# Mutating an antibody Fv against an LprI domain protein

The target is the lysozyme inhibitor LprI N-terminal domain-containing protein from *Methyloceanibacter methanicus*.

Target sequence: MLIVAWLLSLSVLSANADPEDGPDRLEAANKVIKKKSEELRTRCLENPDIYLPSDAPDYLQGELYERFCWCYGVNSARMGMAELIRKGADGVKSVRTADRYAHAKCYQQAVELGKQQ

Starting Fv, with each chain numbered sequentially: VH: DVQLQESGPSLVKPSQTLSLTCSVTGDSVSSKSWSWIRKFPGNRLEYMGYVYRSGYVVYNPSLKSRISITRDTSKNQYYLDLNSVTTEDTATYYCANGNLDYWGQGTLVTVSA VL: DIVLTQSPATLSVTPGNSVSLSCRASQSVRSRLHWYQQKSHESPRLLIKFASKLASGIPSRFSGSGSGTDFTLSINSVETEDFGMYFCQQNLTSVWTFGGGTKLEIK

Modelled complex:
Amino acid sequence: MLIVAWLLSLSVLSANADPEDGPDRLEAANKVIKKKSEELRTRCLENPDIYLPSDAPDYLQGELYERFCWCYGVNSARMGMAELIRKGADGVKSVRTADRYAHAKCYQQAVELGKQQ
Amino acid sequence: DVQLQESGPSLVKPSQTLSLTCSVTGDSVSSKSWSWIRKFPGNRLEYMGYVYRSGYVVYNPSLKSRISITRDTSKNQYYLDLNSVTTEDTATYYCANGNLDYWGQGTLVTVSA
Amino acid sequence: DIVLTQSPATLSVTPGNSVSLSCRASQSVRSRLHWYQQKSHESPRLLIKFASKLASGIPSRFSGSGSGTDFTLSINSVETEDFGMYFCQQNLTSVWTFGGGTKLEIK
């Protein structure tokens, strides 16, 4: 599902693939990134049993969990878009890797923030 | 200290919209997450939904077609609207913070003709 | 939805004796299981968070144990102020659910 949604996003960017269309291409990419970030964040917020690692500390809930989901959504969307722009449809595997990295990075940041209270 | 207080009608007719207000003191409604819970006759508790700090709301799916939770940061309040009520919606309604460690006093709402 | 089944429905106890209340989940909730007390005409009060952590201001005669699907709230030497309803609640999934409650009453 995530990969199919990214491929649909790629078709929007294909209309603006020419590097010399820089401002228009950047604006289109930013719109896709924003929409995708919101979709990923929503999925994270609605599915904590999927997105919380099994060893997650107890304090990773409520507002801290929300911050984790926002971080994850933004980072996965930005990094995934960067891979699709660079590799086109051949970037699908790299999008999955970027998603896992964004999840791990944002999880680590949320855990550290919770330790500071 | 965070304090929450429910307000609204105690009697609502079937098919109408039940509208409740939670007034929050001791914290900003926009900086935290907040919940609505209800307790039916017979002591069954039901989680209704909560609003995240961002304004995103997660609802109990059993209520999703007729529930709305909103906020007003200028009044430091958040709201419950429950549409198309029936006598089965008669309950004590509680507002609470997101972690459910601060609860309002609760307000009994009776749905009857 | 994760169903939480509490047993017994009613538990009669003489003050000074100890009791254990059961909460069983239909699927694992890990340790994201919490216990609340509600006395007559009061709002629920958090007793135990995350299966075993005593909430602030709660007497040490209360304790919790378990993980996964089986959870226990224990009250060592019940006091007269402890009578009332006890509920378990899970927040692992986005649809938070409560158990049906156990009424603790004087024998």

Every structure and binding outcome described here is a computational prediction rather than a measurement.

## Heavy-chain Y52F

Heavy-chain Y52 rests against target L45 and E66. What is the net effect on binding when it becomes phenylalanine?

Essentially none is predicted, so the starting design stays. F52 touches the same two residues, which suggests that the ring matters more than the hydroxyl in this setting.

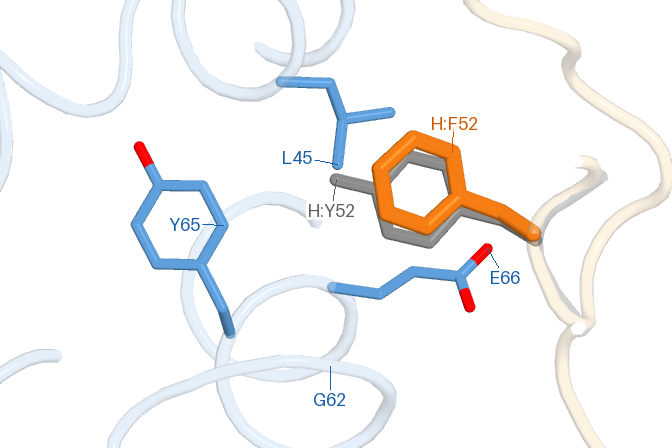
Heavy-chain Y52F beside target L45, G62, Y65 and E66, with the old side chain gray, the new one orange and target residues blue. Here and below, any dashes link polar atoms that lie close in one sampled model; the text follows the consensus of the predictions, so the two can differ.

## Heavy-chain S54R

Heavy-chain S54 hydrogen-bonds to target E66 through both backbone and side chain, and touches target W70. Does S54R undermine what the starting design does well?

Yes, predicted binding weakens, and the mutation is set aside. R54 keeps the backbone bond and lies against E66 and W70, but the side-chain bond is gone. With serine already reaching W70, arginine may add too little to repay that loss.

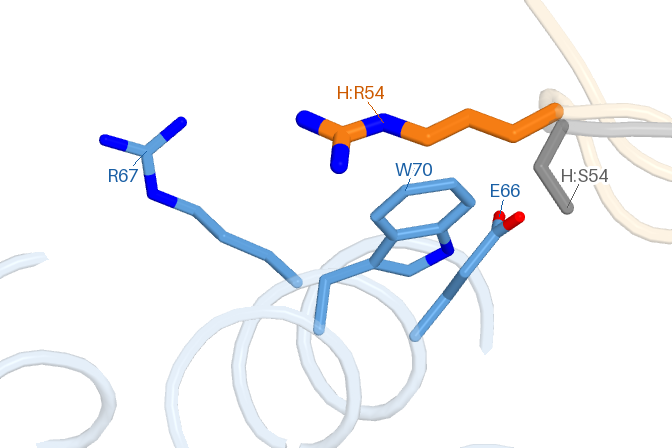
Heavy-chain S54R beside target E66, R67 and W70.

## Heavy-chain Y52R

Arginine replaces the heavy-chain ring that meets target L45 and E66. Would this mutant bind better or worse than the starting design?

Far worse, by prediction, and it is dropped. No reliable binding arrangement emerges, so its contacts are unknown. Since phenylalanine is tolerated, the site probably needs a flat, hydrophobic ring more than a positive charge near E66.

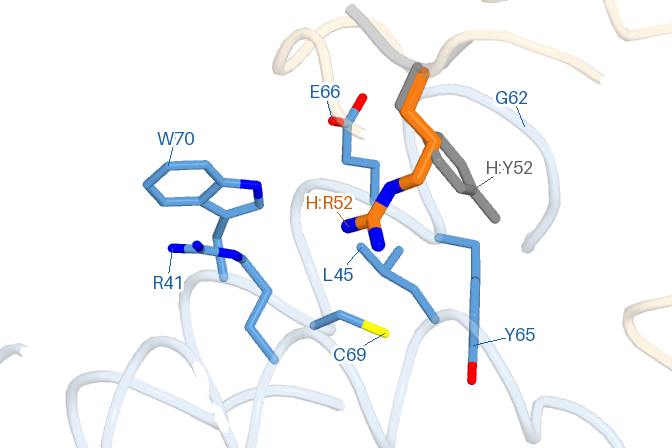
Heavy-chain Y52R, overlaid on the earlier pose, with target R41, L45, G62, Y65, E66, C69 and W70.

## Heavy-chain Y56F + light-chain L92M + S94F

Heavy-chain Y56 covers target T42, L45 and E46 and hydrogen-bonds to E46. Light-chain L92 touches target D49, while light-chain S94 touches E46 and bonds to its backbone. Is this a gain-of-affinity combination?

No, predicted affinity falls sharply, and the starting design stays. The mutant cannot be placed on the target with confidence. Removing two hydroxyls near E46 is a plausible cause, but no single mutation can be blamed.

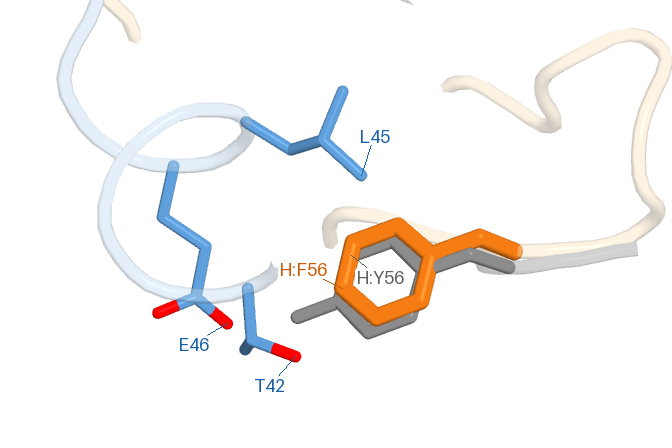
Heavy-chain Y56F beside target T42, L45 and E46.

## Heavy-chain V58F

Heavy-chain V58 only grazes target L45. What is the net effect of putting phenylalanine here?

Modelled binding is about the same, and the mutation is not kept. F58 merely brushes target E46, while heavy-chain Y56 stops packing against that residue. The larger ring seems to add no useful contact.

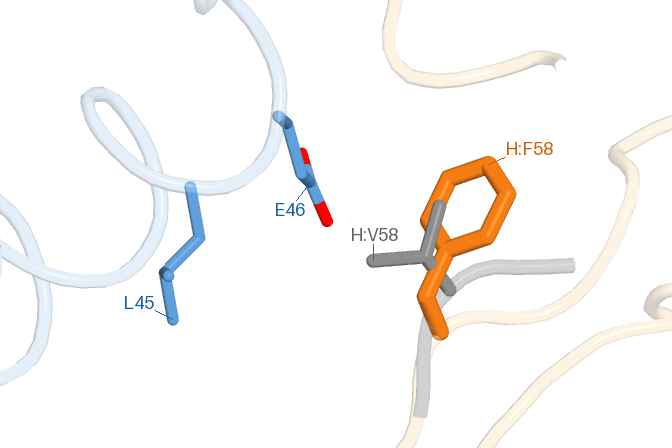
Heavy-chain V58F beside target L45 and E46.

## Heavy-chain S33E

Heavy-chain S33, in CDR-H1, hydrogen-bonds to target E63 through backbone and side chain. Does S33E undermine the starting design's strengths?

No, it builds on them with a large predicted gain and becomes the best design so far. E33 lies against target G62 and bonds to the backbone of E63, despite the nearby negative charge of target E66. Heavy-chain R53 gains packing and a salt bridge with E63, and light-chain R30 reaches target S54. Heavy-chain S54 loses contact with target W70, as does light-chain F50 with target Q61.

An acid is a surprising fit on this acidic surface. Its longer reach to the target backbone, together with the neighbors' adjustments, may outweigh the repulsion.

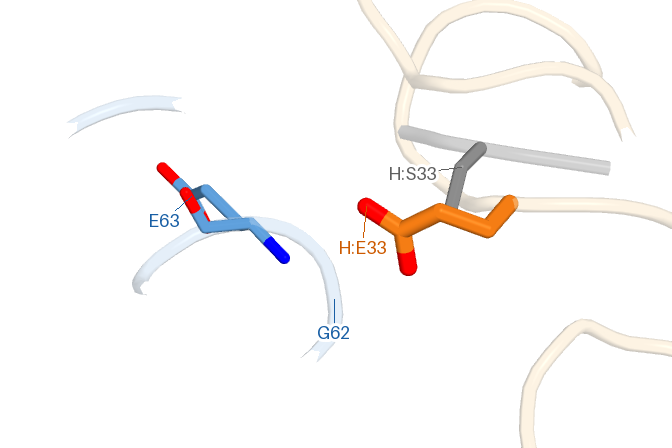
Heavy-chain S33E beside target G62 and E63.

## Heavy-chain R53V + S54R + V58L

In CDR-H2, heavy-chain R53 forms a salt bridge with target E63, heavy-chain S54 hydrogen-bonds to target E66, and heavy-chain V58 skims target L45 and E46. Would the triple mutant bind better or worse than the best design so far?

Better, according to the prediction, and all three mutations are carried forward with E33. V53 gives up the salt bridge but retains contact with E63 and a backbone bond to E66. R54 bonds to E66 through its own backbone and lies along target E66 and W70, though close to positively charged target R67. L58 settles against E46. Added packing may explain the gain, but this mutant alone cannot apportion the credit.

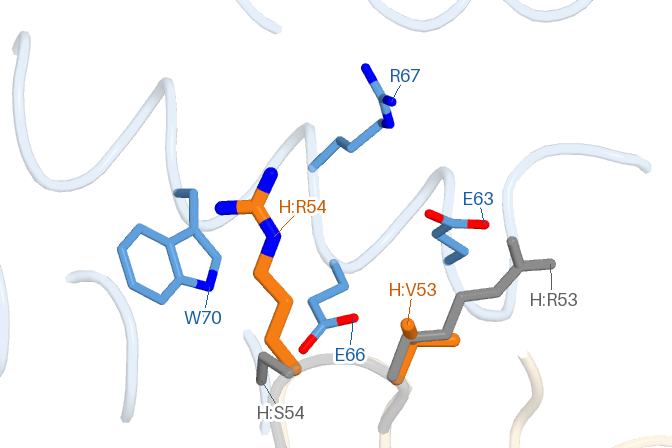
Heavy-chain R53V + S54R beside target E63, E66, R67 and W70.

## Heavy-chain V53R

Heavy-chain V53 touches target E63 and makes a backbone bond to target E66. Is restoring arginine a gain-of-affinity substitution?

No, it reduces predicted affinity, so valine stays. The E63 salt bridge returns, but heavy-chain E33 again sits near the like charge of E66. Heavy-chain Y52 loses contact with target G62, and light-chain R30 with target S54. The salt bridge apparently does not repay these disturbances.

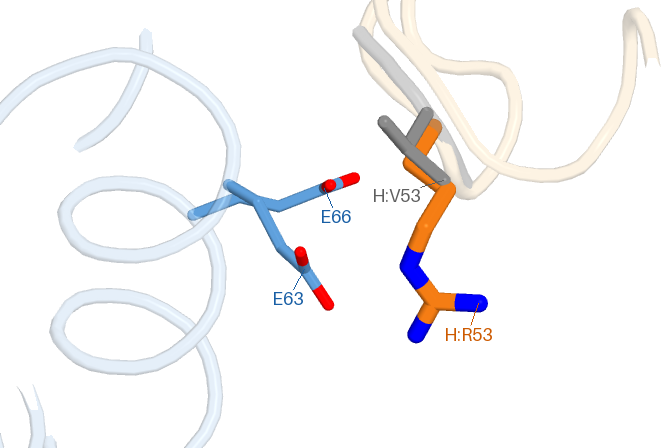
Heavy-chain V53R beside target E63 and E66.

## Heavy-chain G55T + N99R + light-chain F50Y

Heavy-chain G55 scarcely reaches target E66, heavy-chain N99 in CDR-H3 hydrogen-bonds to target Q61, and light-chain F50 rests on target D58. What is the net effect of changing all three?

A large net loss is predicted, and the mutant is discarded. There is no dependable model of its contacts. Each replacement adds bulk, and losing glycine restricts the backbone, so crowding or loop strain is possible, though the cause remains unresolved.

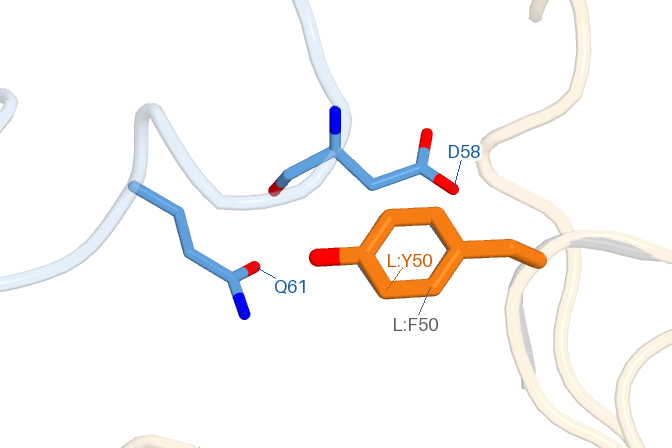
Light-chain F50Y, overlaid on the earlier pose, with target D58 and Q61.

## Light-chain T93K

Light-chain T93, in CDR-L3, sits against target D49. Does T93K undermine the best design so far?

No, it improves predicted binding and is carried forward. K93 also sits against D49, with no salt bridge modelled, so the contacts alone do not explain the gain. General attraction between lysine and this acidic patch may contribute.

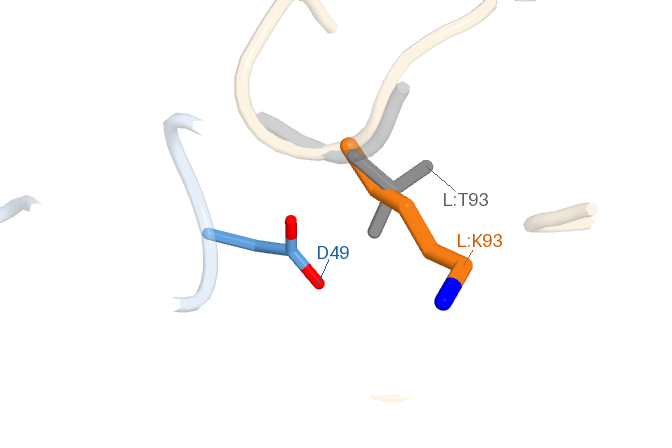
Light-chain T93K beside target D49.

## Heavy-chain E33S + Y52F + light-chain R30G

Heavy-chain E33 engages target G62 and E63. Heavy-chain Y52 now touches target L45, Y65 and E66 and bonds to the L45 backbone. Light-chain R30 bonds to the backbones of target D49, L52 and P53. Would this mutant bind better or worse than the best design so far?

It is expected to bind far worse and is not kept. S33 holds only a backbone bond to E63, F52 loses Y65 and the L45 bond, and G30 makes no lasting contact. Because Y52F alone is neutral in the starting design, the other two mutations are likelier causes, although the hydroxyl may matter more now.

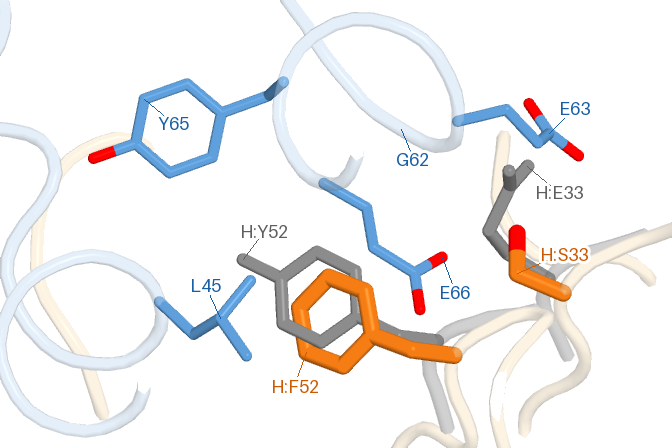
Heavy-chain E33S + Y52F beside target L45, G62, E63, Y65 and E66.

## Heavy-chain R54S

Heavy-chain R54 lies along target E66 and W70, with a backbone bond to E66. Does returning to serine bring a gain in affinity?

No, computed affinity drops steeply, and arginine stays. Serine recovers its side-chain bond to E66 but packs against neither residue. This reverses the preference in the starting design, where serine reaches W70. In the altered surroundings, that contact seems to require the longer arginine.

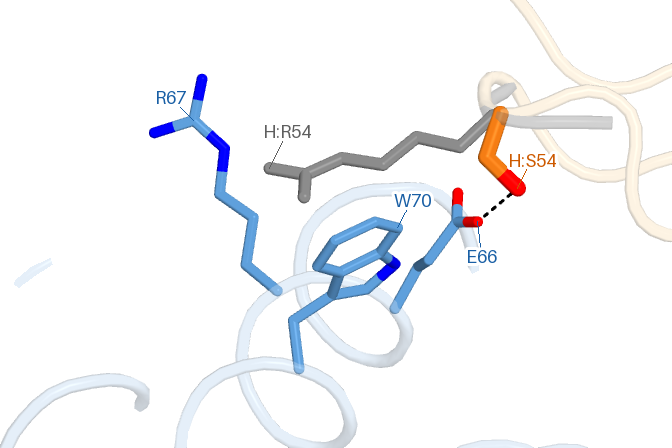
Heavy-chain R54S beside target E66, R67 and W70.

## Heavy-chain R54S + light-chain R30W + K93T

Heavy-chain R54 contacts target E66 and W70, light-chain R30 bonds to the target backbone at D49, L52 and P53, and light-chain K93 touches D49. What is the net effect of replacing them together?

The prediction is a large loss, and the mutant is set aside. Heavy-chain S54 bonds to E66 but misses W70, and T93 hardly meets D49. W30 spreads over target D49, L52, P53 and S54 without arginine's hydrogen bonds. Bonds from other binder residues to the backbones of target L45, P57 and D49 also vanish. Since R54S is very costly alone, the effect of tryptophan cannot be separated out.

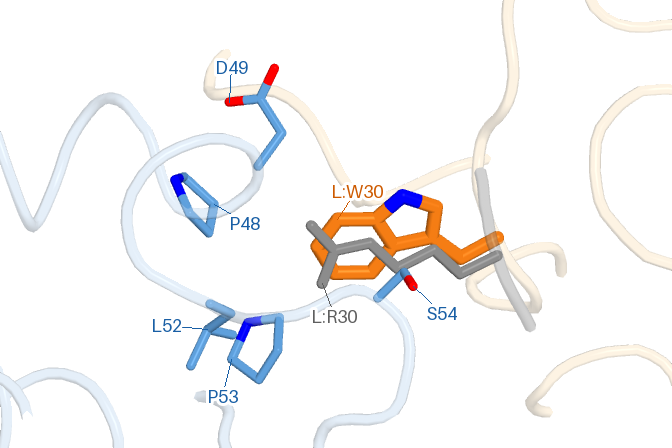
Light-chain R30W beside target P48, D49, L52, P53 and S54.

## Heavy-chain E33N + light-chain R32D + F50R

Heavy-chain E33 meets target G62 and E63, light-chain R32 bonds to the backbones of target P57 and L60, and light-chain F50 covers target D58 and Q61. Do these mutations undermine that arrangement?

Yes, predicted binding is weaker, and none is kept. The Fv adopts a different pose, with N33 against target P53. D32 forms a salt bridge with target K115 but lies near acidic target E112, while R50 presses against the like-charged K115. Reversing the charge at light-chain 32 may help dislodge the original pose, as aspartate cannot donate bonds to backbone carbonyls.

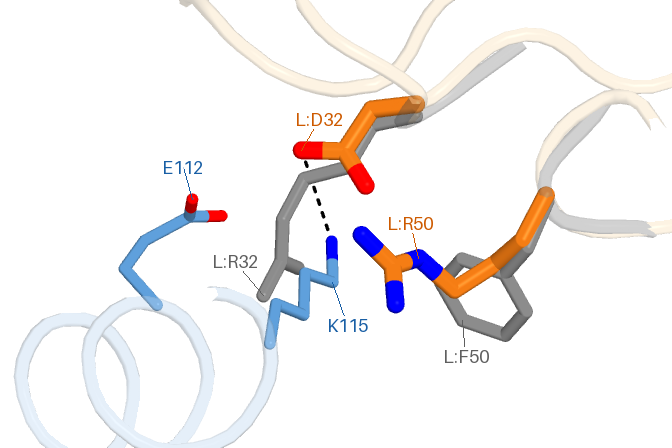
Light-chain R32D + F50R with target E112 and K115, the old binder overlaid on the new pose.

## Light-chain F50I

Light-chain F50, in CDR-L2, lays its ring against target D58 and Q61. Would isoleucine here make the Fv bind better or worse?

Worse, as modelled, so phenylalanine stays. I50 keeps D58 but loses Q61. Three hydrogen bonds also disappear: heavy-chain N99 to Q61, light-chain R32 to target P57, and light-chain L92 to target D49. The broad ring probably helps seat this part of the target for its other partners.

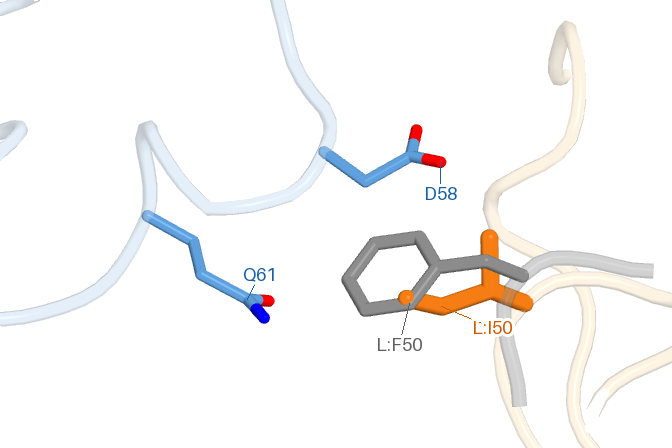
Light-chain F50I beside target D58 and Q61.

## Light-chain L92F

Light-chain L92 touches target D49, and their backbones share a hydrogen bond. Is L92F a gain-of-affinity substitution?

No, predicted affinity is about unchanged, and leucine stays. F92 preserves both interactions, and it and light-chain R32 gain contact with target L52. However, light-chain R30 loses its bond to the D49 backbone, which may cancel the benefit.

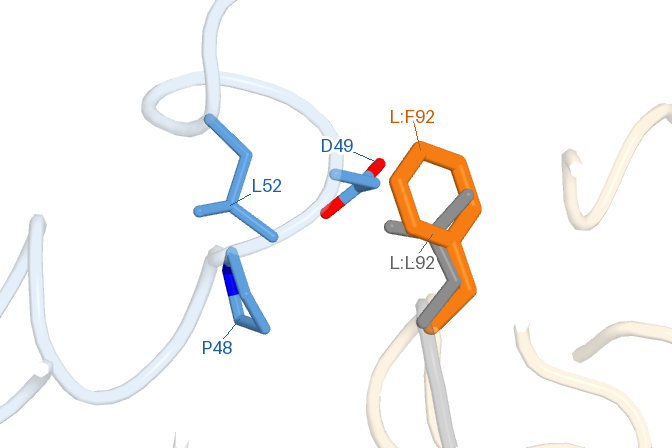
Light-chain L92F beside target P48, D49 and L52.

## The resulting design and what this target wants

The best design overall carries heavy-chain S33E + R53V + S54R + V58L and light-chain T93K. It is predicted to bind far better than the start, with a confidently modelled interface.

Final Fv: VH: DVQLQESGPSLVKPSQTLSLTCSVTGDSVSSKEWSWIRKFPGNRLEYMGYVYVRGYVLYNPSLKSRISITRDTSKNQYYLDLNSVTTEDTATYYCANGNLDYWGQGTLVTVSA VL: DIVLTQSPATLSVTPGNSVSLSCRASQSVRSRLHWYQQKSHESPRLLIKFASKLASGIPSRFSGSGSGTDFTLSINSVETEDFGMYFCQQNLKSVWTFGGGTKLEIK

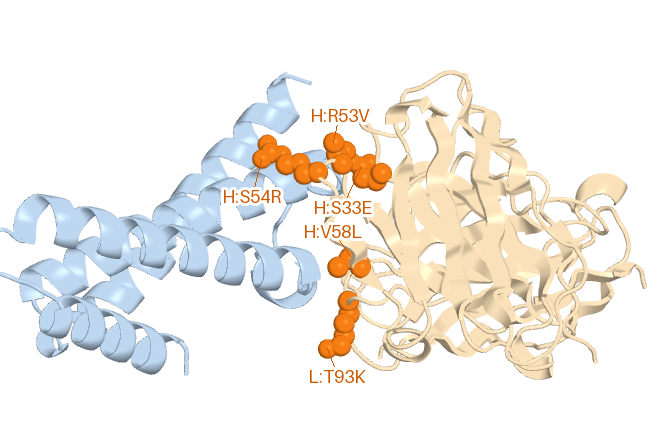
The whole final complex, with the target pale blue, the binder pale orange and side chains that differ from the start as orange spheres.

Against the target's helices, the predictions favor heavy-chain E33 at target G62 and E63, a compact valine at heavy-chain 53 and, in that setting, a long arginine at heavy-chain 54 reaching target E66 and W70. They also favor an aromatic ring at heavy-chain 52 over target L45. Heavy-chain Y56 and L58 cover target E46, though their individual contributions are unresolved.

Along target residues D49 to Q61, the favored design uses light-chain R30 and R32 to donate hydrogen bonds to the backbone. It places light-chain K93 beside D49, the ring of light-chain F50 on D58 and Q61, and light-chain K53 in a salt bridge with D58. Light-chain N91 and heavy-chain N99 give Q61 polar partners, while light-chain 92 accepts leucine or phenylalanine.

The predictions argue against arginine at heavy-chain 52, isoleucine at light-chain 50, and reverting heavy-chain 53 or 54 once their neighbors have changed. They also disfavor combinations that strip away the light-chain arginines or the hydroxyls near target E46. Although the site is acidic, packing and backbone hydrogen bonds appear to be better guides than charge matching alone.